# Fitting a minibinder to a tail assembly chaperone

How can a small helical binder grip a surface that mixes greasy helices with a charged loop? Nonpolar side chains gain from burial, while polar groups need partners to replace the water they shed. This is the problem posed by a tail assembly chaperone from an unclassified Comamonas, whose sequence here may represent one domain.

Target: MAIKLGNRPETFAQRTVTFPMPDGTTGKIKYKGVYRTRTDFGEMLDQMNADKEDGPAVDEKTRWEQLFSQGSESNGRFLVAAIKTWDAEIELDVESLTQFSDELPGGAAALLEDYRQICLNGRLGN

Starting binder, 66 residues: SREERARIVMRRIVEAFGDDAEQAATFSFPILEKLRRILRVPVVAGESTADLARALMEAYRRRFEQ

Modelled complex:
């Protein structure tokens, strides 16, 4: 197979992530991530960081609920930008992915890590 | 300031997760990445999000917990 440059598919090949569920079983999601080169991924990170002018909106009085809610929302926004299609019965929008990240932080982390590694390092891991 | 906000966020992360970088990594990669930039933690080739969280915790202790 000849190696060629300039082919920009819409997505990476399908990947599978696994993560623990609250009931002790193993959750499994198949997804296709939005194709991004390493430079495209850097631009994605720059965009997300620019949308928060002064960093996380916290101070000494920020409640734990607010802190974790901010984490869940940031994960959700990342996943909406990262996932083109998946087999979960969950809409790919910010509100739904924020809820997913809040209820299944292990699942959100697994997807985020898998996508990050593909974009930055070309890893075809787990 | 941005640095003071980063200090507060890192303190809360350490309070919630202790030294467990794997658990801390589940908090939020985008927030951890922003903290990396603010706290000037260098990118390491092949790092996992847990590796980033660990580096951030180490940097936090060095700068703010004498």
């Amino acid at each position: 197979m000849a190696i060629k440059l300039g082919n920009r598919p819409e997505t990476f090949a399908q990947r599978t992530v696994t993560f623990p569920m609250p009931d002790g079983t193993t959750g499994k999601i198949k997804y296709k991530g939005v194709y991004r080169t390493r430079t495209d991924f850097g631009e994605m990170l720059d965009q997300m960081n620019a949308d928060k002018e002064d960093g996380p909106a916290v101070d000494e009085k920020t409640r734990w609920e607010q802190l974790f809610s901010q984490g869940s929302e940031s994960n959700g926004r990342f996943l909406v930008a990262a996932i083109k299609t998946w087999d979960a019965e969950i809409e790919l929008d910010v509100e739904s992915l924020t809820q997913f990240s809040d209820e299944l932080p292990g699942g959100a982390a697994a997807l985020l890590e898998d996508y990050r590694q593909i974009c930055l390092n070309g890893r075809l891991g787990n | 300031s941005r640095e003071e906000r980063a200090r507060i966020v890192m303190r809360r992360i350490v309070e919630a997760f202790g030294d467990d970088a794997e658990q801390a990594a589940t908090f939020s990669f985008p927030i951890l990445e922003k903290l990396r930039r603010i706290l000037r933690v260098p990118v390491v080739a092949g790092e996992s999000t847990a590796d980033l969280a660990r580096a951030l915790m180490e940097a936090y202790r060095r700068r703010f917990e004498q």

All structures and outcomes come from computational prediction, with nothing measured in a lab. Each round mutates the binder's parent sequence, meaning the best design so far, and is compared with it.

## Round 1: E15P, P30I, E33P

What happens when helix 1 gains a proline and helix 3 has its proline moved? Predicted affinity is much lower, and the parent sequence stays.

Binder Glu15 and Glu33 rest on the target's Trp64 and Leu45, respectively, and neither proline keeps a steady contact. Ile30 adds target Met48 to the contacts of Pro30. Proline lacks a backbone NH and may disturb these helices, though no single mutation can be blamed.

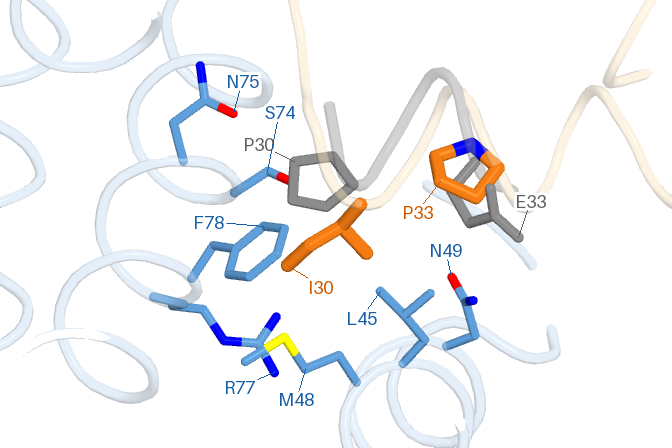
P30I and E33P near target Leu45, Met48, Ser74 and Phe78, with old side chains gray, new ones orange and target residues blue. Dashes in these pictures mark polar contacts in a single prediction; the discussion ignores those that don't recur across predictions.

## Round 2: F29M

How does methionine compare with phenylalanine early in helix 3? The modelled interaction gets stronger, and F29M enters the parent sequence.

Met29 keeps the target's Phe78 and Arg116 and gains Leu112, giving up contact with Leu45 and a backbone hydrogen bond to Asn75. Binder Glu33 also forms a salt bridge with target Arg116. A flexible, unbranched chain may fit this pocket more easily than a rigid ring.

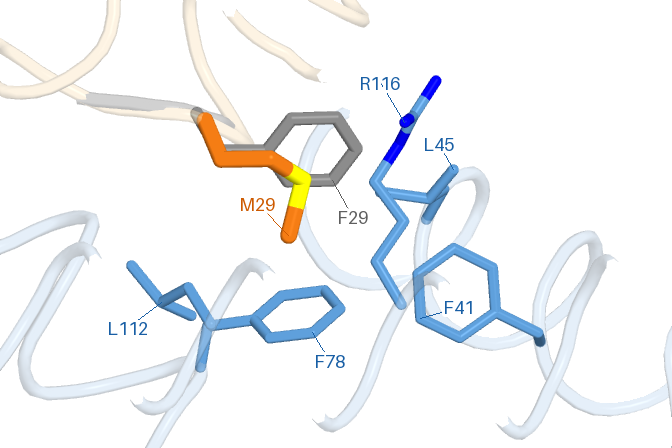
F29M among target Leu45, Phe78, Leu112 and Arg116.

## Round 3: R12K

Does it matter which basic residue occupies position 12 in helix 1? The swap is predicted to be neutral and is not kept.

Like arginine, Lys12 hydrogen-bonds to the backbone of target Thr62 and lies against Trp64 and Leu67. A long chain ending in a donor seems sufficient.

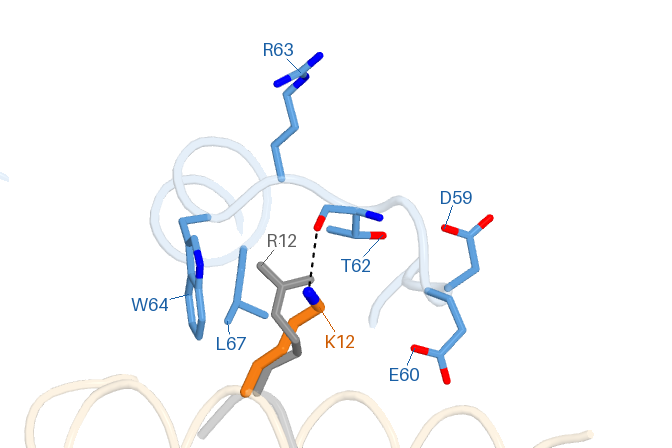
R12K beside target Thr62, Trp64 and Leu67.

## Round 4: T26F

What does an aromatic ring do at position 26 in helix 2? It is predicted to be strongly deleterious, so threonine stays.

Both residues touch the target's Ala109, and the ring finds no new partner. It may be too bulky, but the contacts do not explain so large a drop.

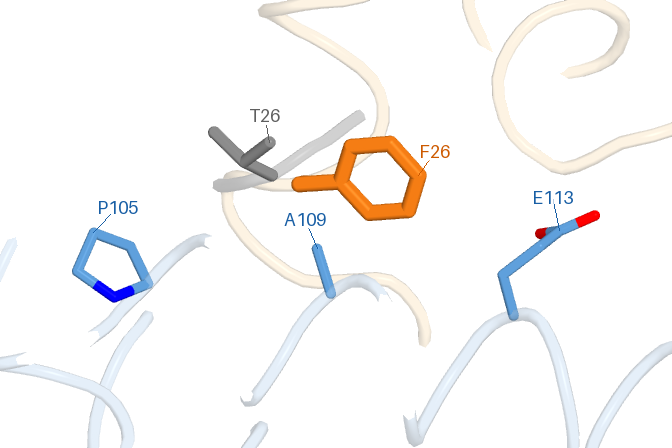
T26F near target Pro105, Ala109 and Glu113.

## Round 5: R11Y, A16L, M29L

How do a tyrosine and two leucines fare across helices 1 and 3? The modelled interaction gets much weaker, and the set is discarded.

Tyr11 loses arginine's salt bridge to target Glu60. Leu16 touches the target's Trp64 and Phe68, as alanine does, while neighboring binder Phe17 loses Phe68. Leu29 retains methionine's packing partners. Crowding at 16 or branching at 29 could contribute, but their effects cannot be separated.

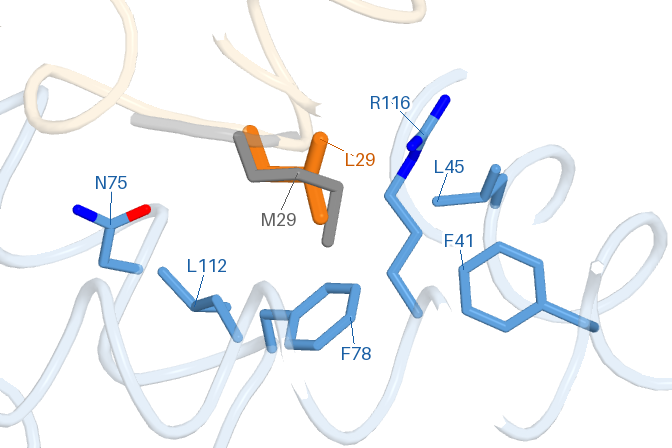
M29L among target Leu45, Phe78, Leu112 and Arg116.

## Round 6: A16Q, E33Q, R36Q

What follows from placing glutamine once in helix 1 and twice in helix 3? Predicted affinity is lower, leaving the parent sequence unchanged.

Gln36 removes a like-charge encounter with target Arg116, but Gln33 reduces the salt bridge with that residue to a hydrogen bond. With Gln16, binder Phe17 again loses target Phe68. These costs may together outweigh the relief from repulsion.

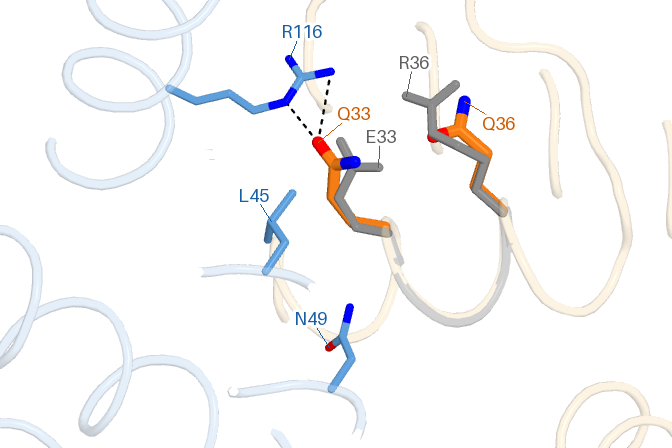
E33Q and R36Q near target Leu45, Asn49 and Arg116.

## Round 7: M29Y

How does tyrosine perform at position 29? It is predicted to be deleterious, and methionine remains.

Tyr29 reaches the target's Phe41 and hydrogen-bonds to Arg116, but loses Leu112. Binder Glu33 also loses its salt bridge to Arg116. Since phenylalanine trails methionine too, this pocket probably suits a pliable chain better than a ring.

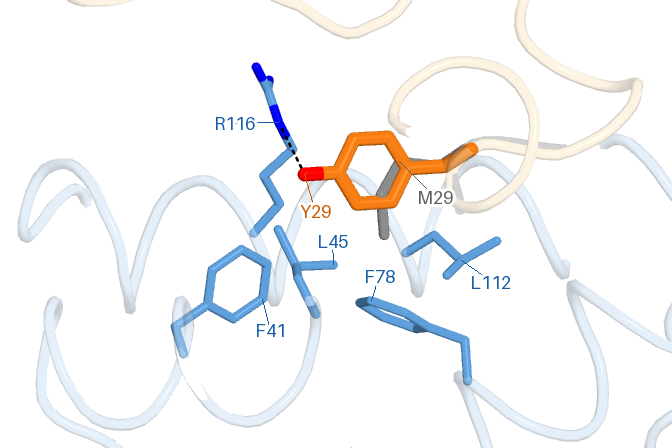
M29Y among target Phe41, Phe78, Leu112 and Arg116.

## Round 8: F27K

What if lysine replaces phenylalanine in helix 2? The mutation is predicted to be severely deleterious and is rejected.

Binder Phe27 covers the target's Leu67, Phe68 and Gly71. With lysine, the model cannot place the binder reliably, so new contacts are unknown. Burying a charge on this nonpolar patch is probably costly.

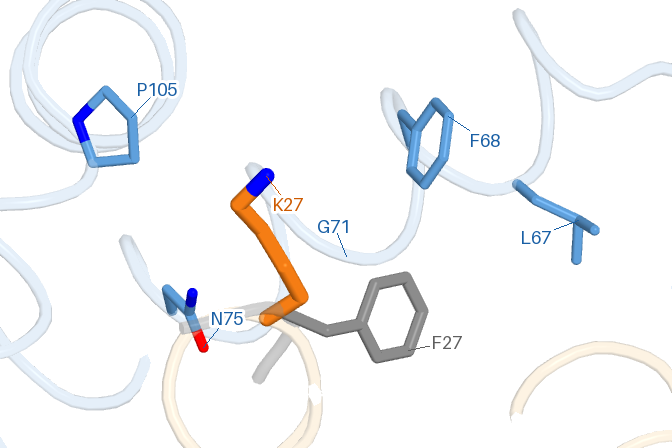
F27K near target Leu67, Phe68 and Gly71.

## Round 9: R5S, P30F, I31Y

How does serine in helix 1 combine with two aromatics in helix 3? Predicted affinity falls sharply, and none is kept.

Arg5 only grazes the target's loop, and Ser5 has no steady contact. Phe30 adds target Met48 and Asn49, but Tyr31 loses isoleucine's packing on Pro56 and only brushes Ser74. Binder Ser28 also loses its hydrogen bond to target Asn75. The rings may jointly shift helix 3.

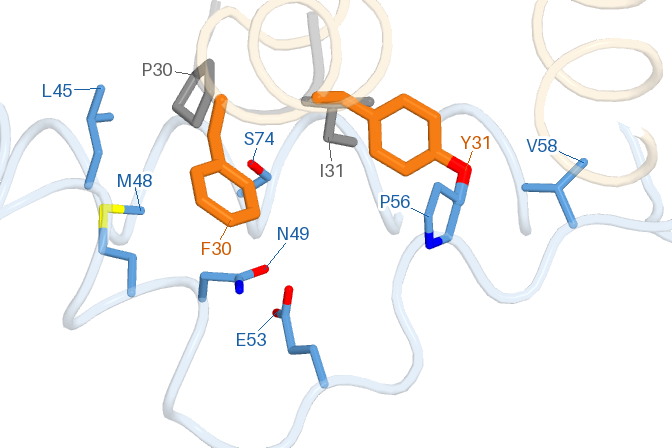
P30F and I31Y near target Met48, Asn49, Pro56 and Ser74.

## Round 10: R5K, R11K, K34L

What comes of two lysines in helix 1 and a leucine in helix 3? The combination is predicted to be beneficial and becomes the parent sequence.

Unlike the loosely placed arginine, Lys5 hydrogen-bonds to the backbone of target Asp54 and lies along Gly55, Pro56 and Val58. Leu34 trades lysine's hydrogen bond to the backbone of target Asn49 for packing on Lys52 and Pro56, while still touching Asn49. Lys11 gives up the salt bridge to target Glu60. A closer fit to the loop plausibly explains the gain, though the credit belongs to the set.

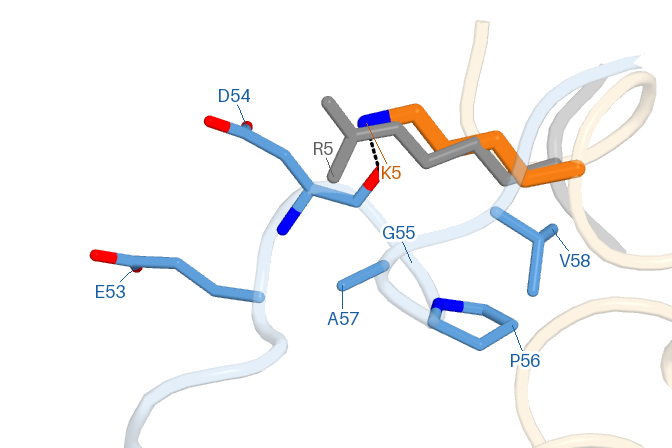
R5K beside target Asp54, Gly55, Pro56 and Val58.

## Round 11: F27Q

How does an uncharged polar residue fare at position 27? The modelled interaction gets far weaker, so phenylalanine stays.

Gln27 hydrogen-bonds to the backbone of target Leu67 but loses the ring's packing on Leu67, Phe68 and Gly71. Together with the lysine result, this suggests the patch needs nonpolar cover.

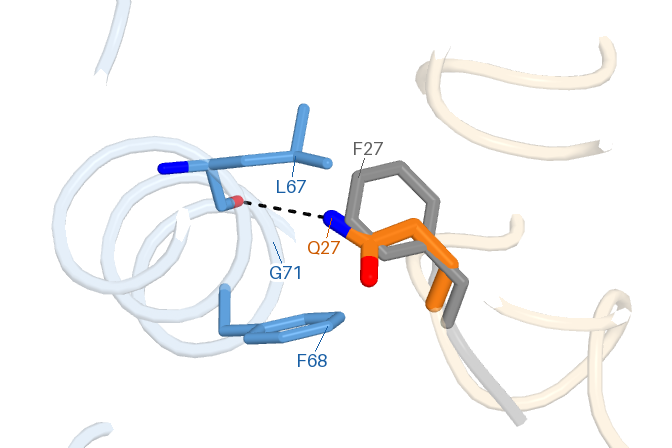
F27Q beside target Leu67, Phe68 and Gly71.

## Round 12: E33W

What does tryptophan do in place of glutamate in helix 3? Predicted affinity is lower, and the mutation is dropped.

Trp33 packs against the target's Leu45, Arg116 and Leu120 but cannot form glutamate's salt bridge with Arg116. The charge pair appears to be worth more than the added surface.

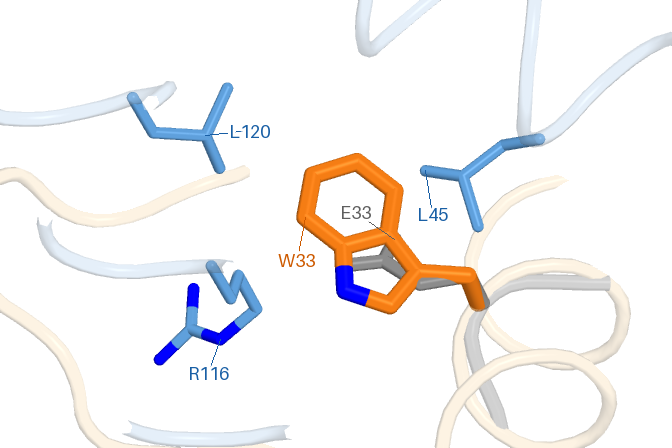
E33W near target Leu45, Arg116 and Leu120.

## Round 13: F27H, M29Y, E33V

What happens when positions 27, 29 and 33 change together? The result is predicted to be strongly deleterious, and the parent sequence stands.

His27 keeps the target's Leu67 and Phe68 but loses Gly71. Tyr29 retains methionine's partners and hydrogen-bonds to target Arg116, while Val33 forfeits the salt bridge and scarcely reaches Leu45. Earlier rounds suggest each could contribute, in unknown shares.

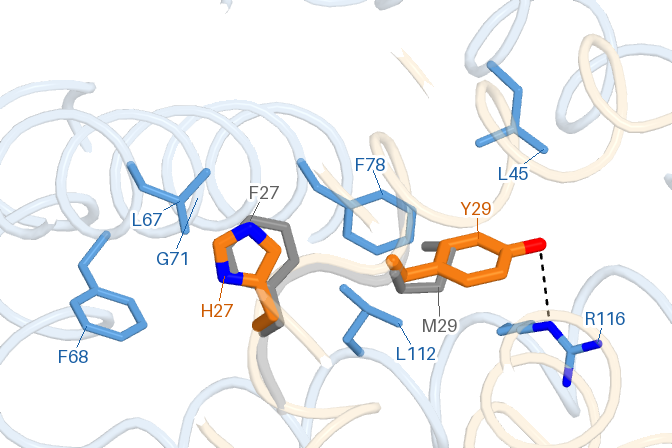
M29Y and F27H near target Leu67, Phe68, Phe78 and Arg116.

## Round 14: K11E

What does reversing the charge at position 11 in helix 1 do? Predicted affinity is essentially unchanged, and lysine is retained.

Lys11 makes only glancing contact with target Glu60, and Glu11 puts a like charge near it. Water probably screens the repulsion at this edge of the interface.

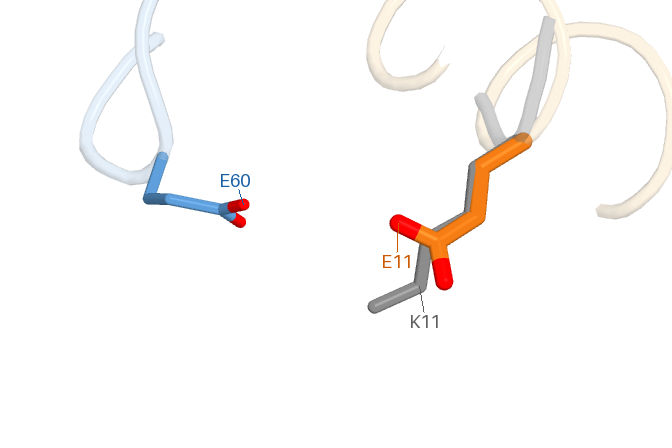
K11E near target Glu60.

## Round 15: S28Q

How does glutamine compare with serine between helices 2 and 3? The modelled interaction weakens greatly, so serine stays.

Ser28 sits against the target's Gly71 and hydrogen-bonds to Ser74 and Asn75. Gln28 keeps the bond to Ser74 but loses the one to Asn75, and binder Phe27 comes away from Gly71. The longer side chain likely prevents a close approach.

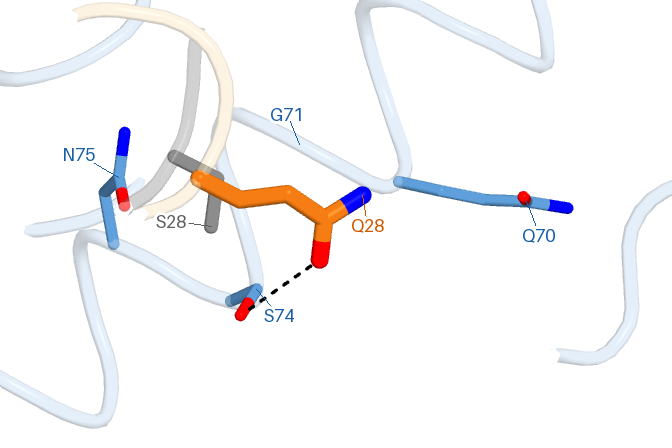
S28Q beside target Gly71, Ser74 and Asn75.

## Round 16: K5A, L34K, T49S

What follows from shortening residues in helices 1 and 4 while restoring Lys34? Predicted affinity is far lower, and the set is not adopted.

Ala5 loses steady contact with the target's loop. Lys34 touches target Asn49 but loses Lys52 and Pro56. Binder Ser49 preserves threonine's hydrogen bonding to target Glu113. Releasing the loop is the likeliest cause, although no mutation is isolated.

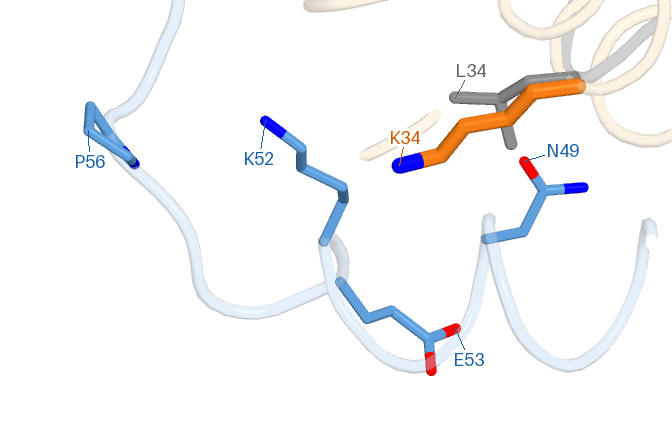
L34K near target Asn49, Lys52 and Pro56.

## The final design

The best design comes from round 10 and carries R5K, R11K, F29M and K34L. Its interface is modelled with confidence, and its predicted affinity is much higher than the starting binder's.

Final binder: SREEKARIVMKRIVEAFGDDAEQAATFSMPILELLRRILRVPVVAGESTADLARALMEAYRRRFEQ

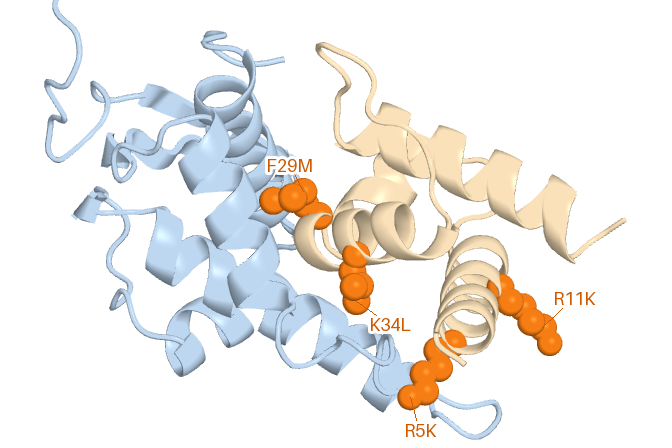
The final complex, with the target pale blue, the binder pale orange and side chains that differ from the start as orange spheres.

## What this target wants

The predictions favor a core at binder positions 27 to 29: phenylalanine over the target's Leu67, Phe68 and Gly71, a small serine bonding to Ser74 and Asn75, and flexible methionine against Phe78 and Leu112. Nearby, they favor glutamate at 33, paired with target Arg116.

Binder Lys5 and Leu34 appear to hold the target's loop around Pro56, though they are tested only in combinations. Position 12 accepts arginine or lysine, and position 11 tolerates either charge. Binder Arg37, Glu47 and Thr49 supply polar contacts to target Asp46, Arg116 and Glu113, respectively, but their importance is not tested individually.

The predictions argue against polar residues at 27, bulk at 26 or 28, and rings at 29 or 33. With less certainty, they also discourage new helical prolines and larger residues at 16, 30 and 31.